# Side-chain recognition between a minibinder and a Flavobacteriaceae protein

The target is an SH3 domain-containing protein from Flavobacteriaceae, possibly represented here by just one domain.

Target sequence: MKYLIGILFFTTSLNLFGQVAIINDKDGFTNVRLKPQQNSEIIYNLKTNQVFWFGEEDFYSDNVDWIMVEITKNKYSIECGSLDNLIGYVHKSRIKPLNTIKEYKGTELEFYYKTQPFNEKNKIIDYQNDYIVSIEGLHPWGTDGGKPKIEVKELEIKIKENSITVPEILISDIYECDNNFNIYKIGQTYFVHQWNSDGAGAYEIVWVFTEKGIEQRLVGTII

Starting binder sequence: SVLEYLQRNADLLENLSPEEAFKIFHVQLAKKFGITDPEEVKKILKDFYSKELGLEEKAAYFS

Co-folded model of the target and the binder:
């Protein structure tokens, strides 16, 4: 089996579940435990409106109470070549799948990617065995080792009349991106969820923000 | 300026580990300011974490 390491890399993707949730919580946080039981060591605290991956099949099963979750290692899911997300367990009663929230259809939010053809001129591109492993020091979401076709020039976010600042670095690793997404809203917090690209390059992104700015960016792959 | 660039990215730098910050900003400082010496980049980040952000534990990573 000449590609065993490569197969294990794809089959052990950090986004095994592909479904995202927030906590279903009255206290503003929920404990994430090392083992699927109430008295297990607490390894993390999920906060209100923090987005994470969860085991959807087990979540909808009557026989499983403690659900495996995967949490991005930093607030923005910025990866420099190593994905080391946190794996733990949360009681199913504390999980609210994002897609169970009523989709936002209002007119107060403008969310728009300005895209352009990939321009490799004056970019630092790192190769390993003829595959691209990073662009400008970041993992290039949307590709499978080849050059991207489409890059994001700007992400425009406006709520009512107010523009939200999006740091350049937060869009500089997003490729093969389009304007096909679902929007959810809870209170003053917006969630913009989409799948980009295809095949081995397919990835999921969730933007979490308010009028005050970006609170989280979750990025990952299921493959 | 380098300082102004880092100040515009202060929230990001606060949320990154020092190792992640070095990997990203080593590339960015080389591209934007021609700063290619890894030791110079470490000093710039160390000073920014300590003097501008007050994050001494992160600054110590670059010792």
């Amino acid at each position: 089996m000449k590609y065993l390491i490569g197969i294990l890399f794809f089959t052990t993707s950090l986004n095994l579940f592909g479904q995202v949730a927030i906590i279903n919580d009255k206290d503003g946080f929920t404990n994430v435990r090392l083992k699927p039981q109430q008295n297990s060591e607490i390894i993390y605290n999920l906060k209100t409106n923090q987005v994470f991956w969860f085991g959807e099949e087990d979540f909808y099963s009557d026989n499983v109470d403690w659900i495996m979750v995967e949490i991005t290692k930093n607030k923005y899911s910025i990866e420099c070549g190593s994905l080391d997300n946190l794996i733990g367990y949360v009681h199913k009663s504390r999980i609210k799948p994002l897609n169970t929230i009523k989709e936002y259809k209002g007119t107060e939010l403008e969310f728009y990617y300005k895209t352009q053809p990939f321009n490799e001129k004056n970019k630092i591109i790192d190769y390993q065995n003829d595959y691209i492993v990073s662009i400008e020091g970041l993992h290039p979401w949307g590709t499978d080792g080849g050059k991207p076709k489409i890059e994001v020039k700007e992400l425009e976010i406006k709520i009512k009349e107010n523009s939200i600042t999006v740091p350049e670095i937060l869009i500089s690793d997003i490729y093969e991106c389009d304007n096909n997404f679902n929007i959810y809203k809870i209170g003053q917090t917006y969630f913009v969820h989409q799948w980009n690209s295809d095949g081995a390059g397919a990835y999921e992104i969730v933007w979490v923000f308010t009028e005050k700015g970006i609170e989280q960016r979750l990025v990952g792959t299921i493959i | 300026s380098v300082l102004e660039y880092l100040q515009r990215n202060a929230d990001l730098l606060e949320n990154l580990s020092p190792e992640e910050a070095f990997k990203i900003f080593h590339v960015q400082l080389a591209k934007k300011f021609g700063i290619t010496d890894p030791e110079e980049v470490k000093k710039i980040l160390k000073d920014f974490y300590s003097k501008e952000l007050g994050l001494e534990e992160k600054a110590a990573y670059f010792s």

The site combines the target's loop residues K73 to C80, a patch around I124, D126 and E136 to L138, and a short helix containing E168 and I169. The 63-residue minibinder meets it mainly through its first two helices. All structures, and all gains, losses and ties, are computational estimates rather than measurements. Each trial makes one substitution in the parent sequence, the best design up to that point.

## 1. L12H

L12, in the binder's first helix, rests against the target's Y76, I78 and I169. The L12H variant's affinity probably sinks below the parent's. No reliable binding arrangement emerges, so its contacts are uncertain, but a polar imidazole plausibly suits this hydrophobic patch poorly. Leucine stays.

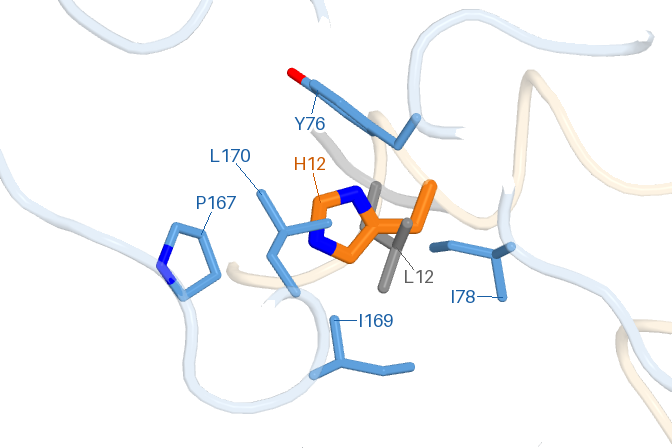
L12H near the target's Y76, I78 and I169, with the old side chain gray, the new one orange and target residues blue. Dashes in these pictures mark polar contacts in a single prediction; some don't hold up in repeat predictions, and the text doesn't count them.

## 2. D47T

D47, in the binder's third helix, has no persistent contact with the target. The binder with D47T is predicted to match the parent. Threonine is also away from the interface, which probably explains the tie, although the binder's I24 replaces its F25 against the target's I169. Aspartate stays.

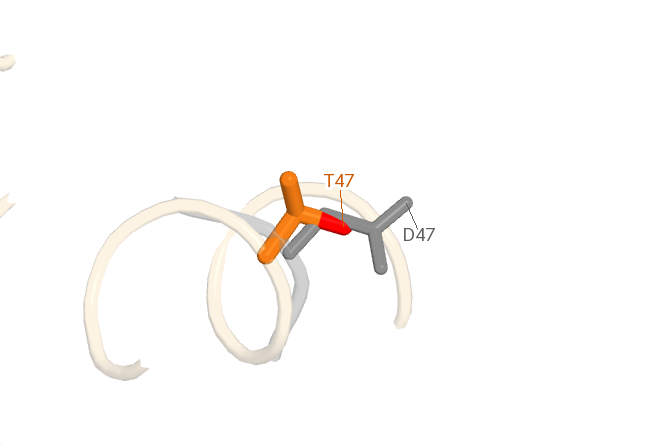
D47T, with no target residue near enough to draw.

## 3. E20Y

E20, in the binder's second helix, forms a salt bridge with the target's K73. The modelled interaction between the target and the E20Y variant is essentially unaffected. Tyrosine lies against the target's E79 and C80, and this packing may offset the lost ion pair. The substitution is not kept.

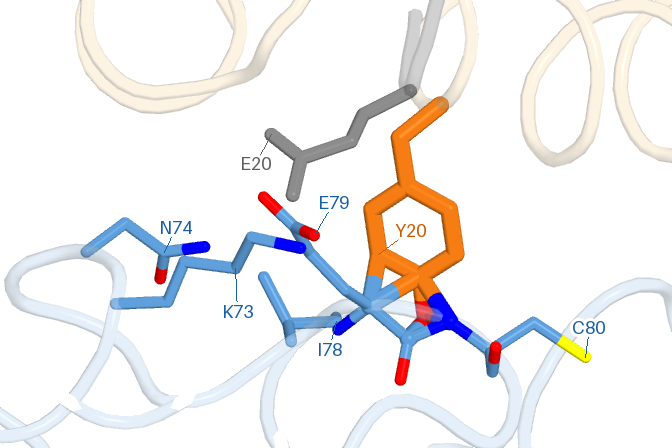
E20Y near the target's K73, E79 and C80.

## 4. V27T

V27, in the binder's second helix, packs against the target's I124 and E136. When V27T is introduced, the predicted complex is much tighter, and the variant becomes the parent.

Threonine resembles valine in shape, with a hydroxyl replacing a methyl group. It sits against the target's G137, and the whole binder shifts. The binder's R8 now forms a salt bridge with the target's E168, and its N9 hydrogen-bonds to the backbone of E168 and I169. Meanwhile the binder's D11, L16 and E20 lose their contacts with the target's Y76, I78 and K73, respectively. The gain probably comes from this rearrangement more than from any bond made by threonine.

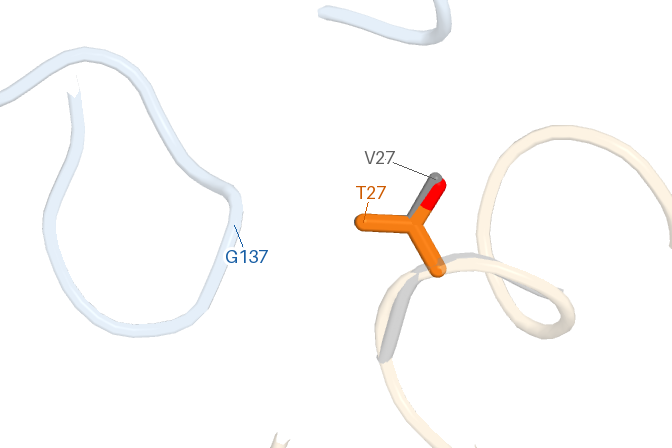
V27T beside the target's G137, with the old binder superimposed on the new pose.

## 5. K31W

K31, in the binder's second helix, now lies along the target's I124, E136 and G137 and forms a salt bridge with D126. The K31W variant's affinity probably falls below the parent's. Tryptophan covers the same residues but makes no polar bond to D126, a loss that its larger surface apparently cannot repay. Lysine stays.

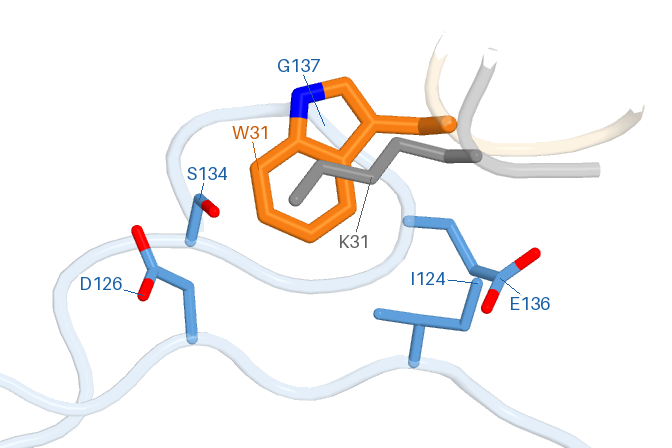
K31W near the target's I124, D126, E136 and G137.

## 6. D11Q

D11, in the binder's first helix, rests on the target's T165. The binder with D11Q is predicted to outbind the parent, and replaces it. Glutamine only grazes the target's T165, P167 and K212 to I214. A longer, neutral side chain may fit this edge more comfortably, but such light contacts do not establish the cause.

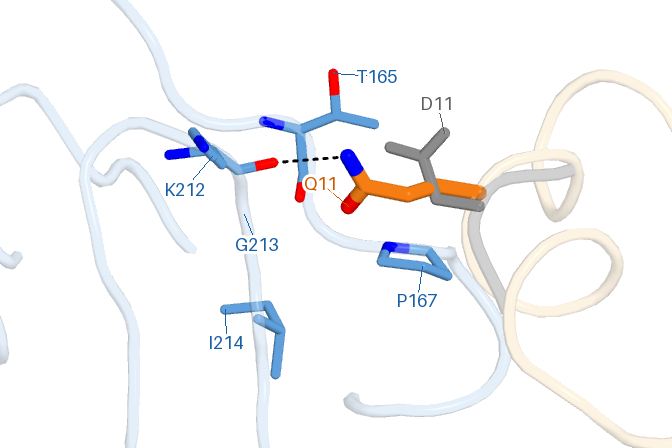
D11Q near the target's T165, P167 and K212 to I214.

## 7. K31Y

The binder's K31 still pairs with the target's D126 and lies against E136 and G137. The modelled interaction between the target and the K31Y variant benefits, and the substitution is carried forward. Tyrosine packs across the target's I124, D126, E136 and G137 and hydrogen-bonds to D126. It seems to combine the broad coverage of tryptophan with a polar link like the one lysine supplied.

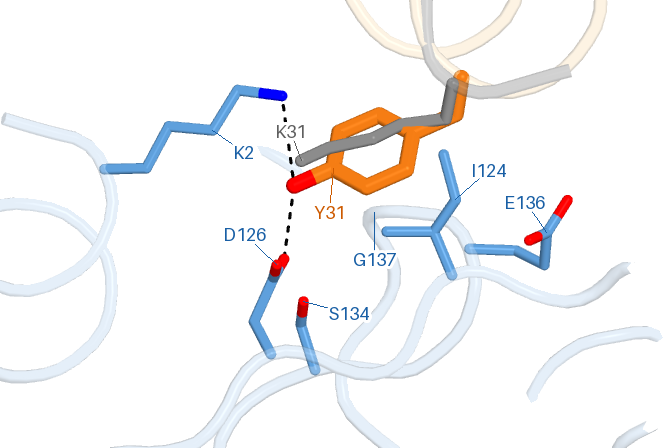
K31Y near the target's I124, D126, E136 and G137.

## 8. E20K

In the current pose, the binder's E20 only brushes the target's K73 and N74. When E20K is introduced, the predicted complex is much weaker. Lysine also makes little contact with K73, but charges act at a distance, so repulsion is a plausible cause. That would fit the tolerance of neutral tyrosine in the earlier pose. Glutamate stays.

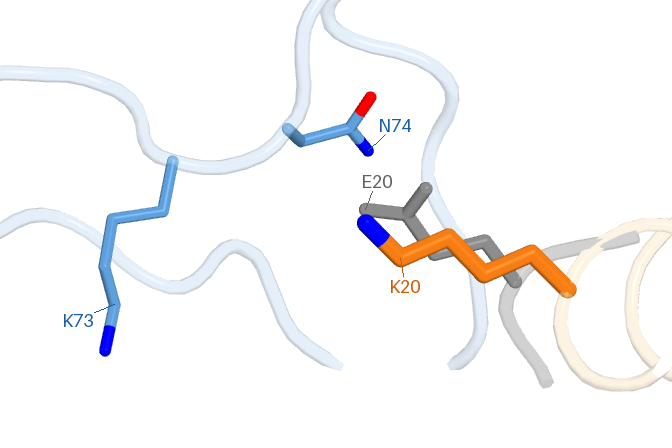
E20K near the target's K73 and N74.

## 9. R8I

R8, in the binder's first helix, engages the target's E168 through packing, a salt bridge and a hydrogen bond between their backbones. The R8I variant's affinity probably drops below the parent's. Isoleucine preserves the packing and the backbone bond, leaving the missing salt bridge as the likely cost. Arginine stays.

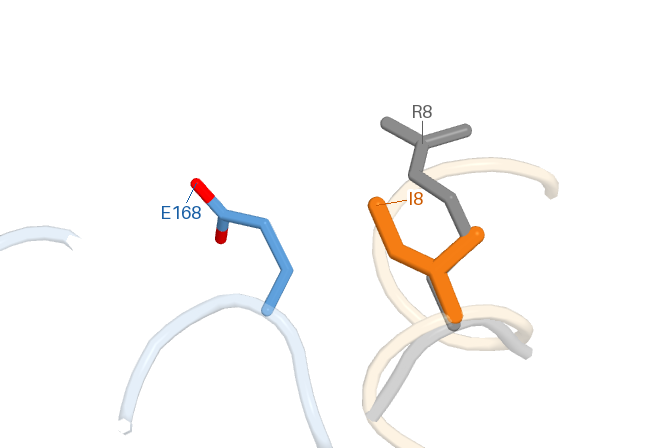
R8I beside the target's E168.

## 10. I24E

I24, in the binder's second helix, sits against the target's I78 and C80. The binder with I24E is expected to underperform the parent. Glutamate retains only the I78 contact, and the binder's R8 stops packing against the target's E168. A carboxylate is costly to strip of water and probably finds little compensation on this nonpolar surface. Isoleucine stays.

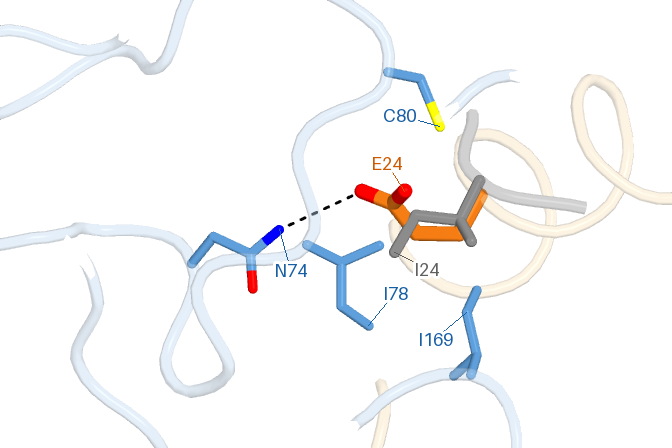
I24E near the target's I78 and C80.

## 11. Y5E

Y5, in the binder's first helix, makes only glancing contact with the target's E168 and I169. The modelled interaction between the target and the Y5E variant suffers greatly. The new carboxylate lies close to that of E168, suggesting repulsion, and the salt bridge from the binder's K32 to the target's E136 also disappears. Tyrosine stays.

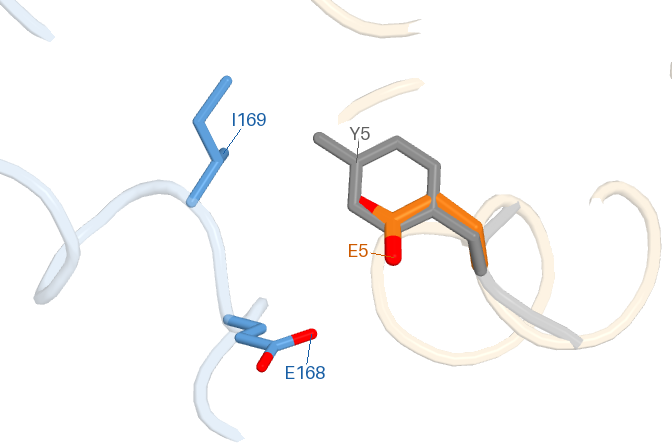
Y5E near the target's E168 and I169.

## 12. Y31F

The binder's Y31 covers the target's I124, D126, E136 and G137 and hydrogen-bonds to D126. When Y31F is introduced, the predicted complex is far weaker. Phenylalanine packs against the same residues but lacks the hydroxyl, and the binder's I24 loses touch with the target's C80. Together with the tryptophan result, this points to the bond with D126 as the reason tyrosine fits. Tyrosine stays.

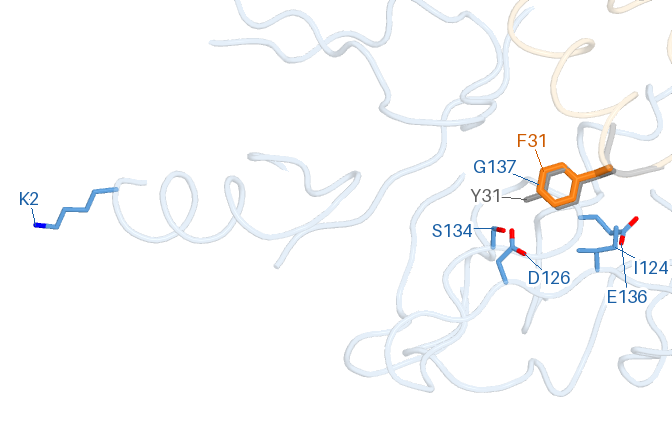
Y31F near the target's I124, D126, E136 and G137.

## 13. T27R

The binder's T27 lightly touches the target's C80 and G137. The T27R variant's affinity probably stays level with the parent's. Arginine packs against both and hydrogen-bonds to the backbone of G137, but the cost of ordering a long, flexible side chain may cancel these gains. Threonine stays.

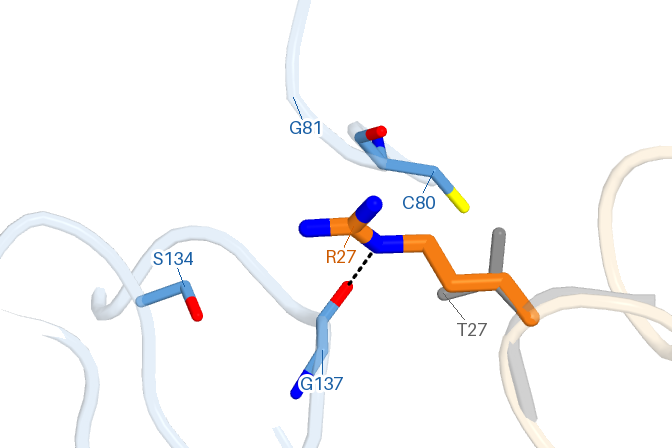
T27R near the target's C80 and G137.

## 14. H26F

H26 belongs to the binder's second helix and makes no lasting target contact. The binder with H26F is predicted to match the parent. Phenylalanine does not engage the target either, which probably accounts for the tie. Histidine stays.

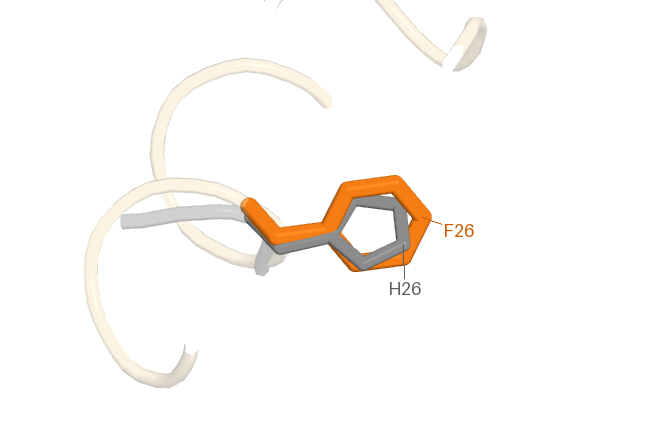
H26F, with no target residue within drawing range.

## 15. T27M

T27M places a flexible, nonpolar side chain where the binder's threonine skims the target's C80 and G137. The modelled interaction between the target and this variant is about the same. Methionine packs more fully against both residues, to no clear advantage. As with arginine, the result suggests that the current pose does not depend on threonine's hydroxyl. The parent is unchanged.

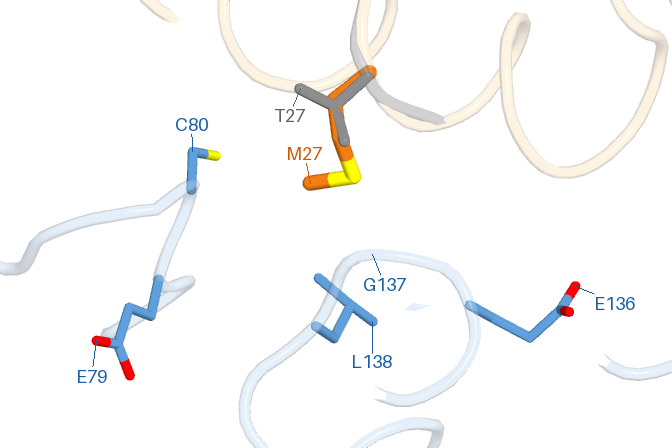
T27M near the target's C80 and G137.

## 16. L12M

The binder's L12 now rests on the target's Y76, I78 and P167. When L12M is introduced, the predicted complex is about as tight as before. Methionine keeps these contacts and also reaches the target's I169 and L170. The binder's N15 gains a backbone hydrogen bond to the target's K75, while its Q11 loses the parent's hydrogen bond to the backbone of the target's K212. Unlike histidine, methionine preserves hydrophobic character, which probably explains its tolerance. Leucine stays.

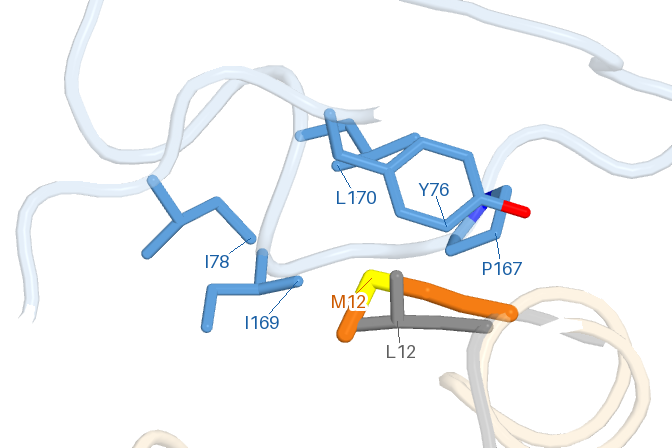
L12M near the target's Y76, I78, P167, I169 and L170.

## 17. L16K

L16, in the loop between the binder's first two helices, lies against the target's Y76. The L16K variant's affinity probably sinks far below the parent's. Lysine still meets Y76 and adds a hydrogen bond to the target's N74, but the binder's Q11 loses its bond to the target's K212. A positive charge may be unwelcome near the target's K73 and K75, though the contacts alone do not explain so large a drop. Leucine stays.

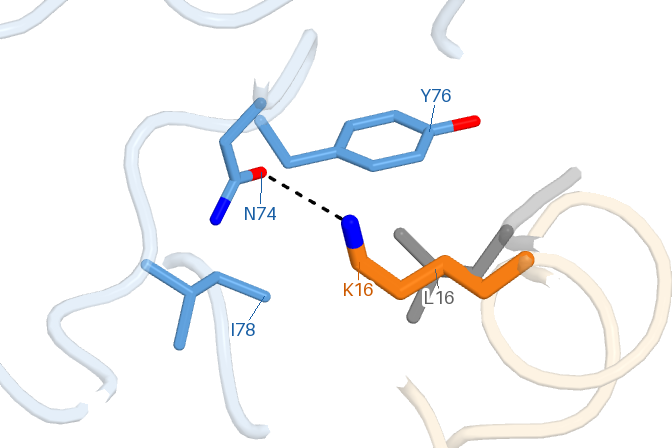
L16K near the target's N74, Y76 and I78.

## The resulting design and what the target favors

The best design carries V27T, D11Q and K31Y. Its modelled interface is confident, and it is predicted to bind far better than the starting sequence.

Final binder sequence: SVLEYLQRNAQLLENLSPEEAFKIFHTQLAYKFGITDPEEVKKILKDFYSKELGLEEKAAYFS

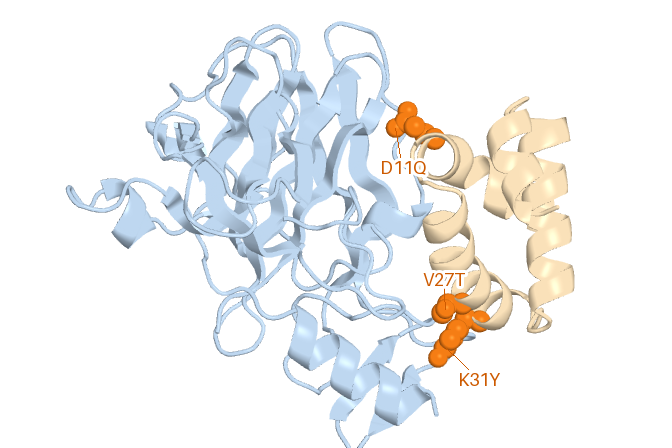
The final complex, with the target pale blue, the binder pale orange and the side chains that differ from the start shown as orange spheres.

The predictions favor hydrophobic side chains against the target's Y76, I78 and C80: leucine or methionine at binder position 12, leucine at 16 and isoleucine at 24. At 31 they favor tyrosine, which both covers the target's surface and hydrogen-bonds to D126. Arginine at 8 supplies a charge complementary to the target's E168, and glutamine is preferred to aspartate at 11. Threonine at 27 accompanies the preferred pose, with arginine and methionine doing about as well.

The binder's N9, N15, Q28 and K32 add polar contacts, although their alternatives are untested. Positions 26 and 47 make no steady contact and tolerate the substitutions tried.

The predictions argue against histidine at 12, charged replacements at 16 and 24, and rings at 31 that leave the target's D126 without a bonding partner. They also disfavor like charges at the rim, such as glutamate at 5 near the target's E168 or lysine at 20 near its K73, even where the original side chain hardly touches the target.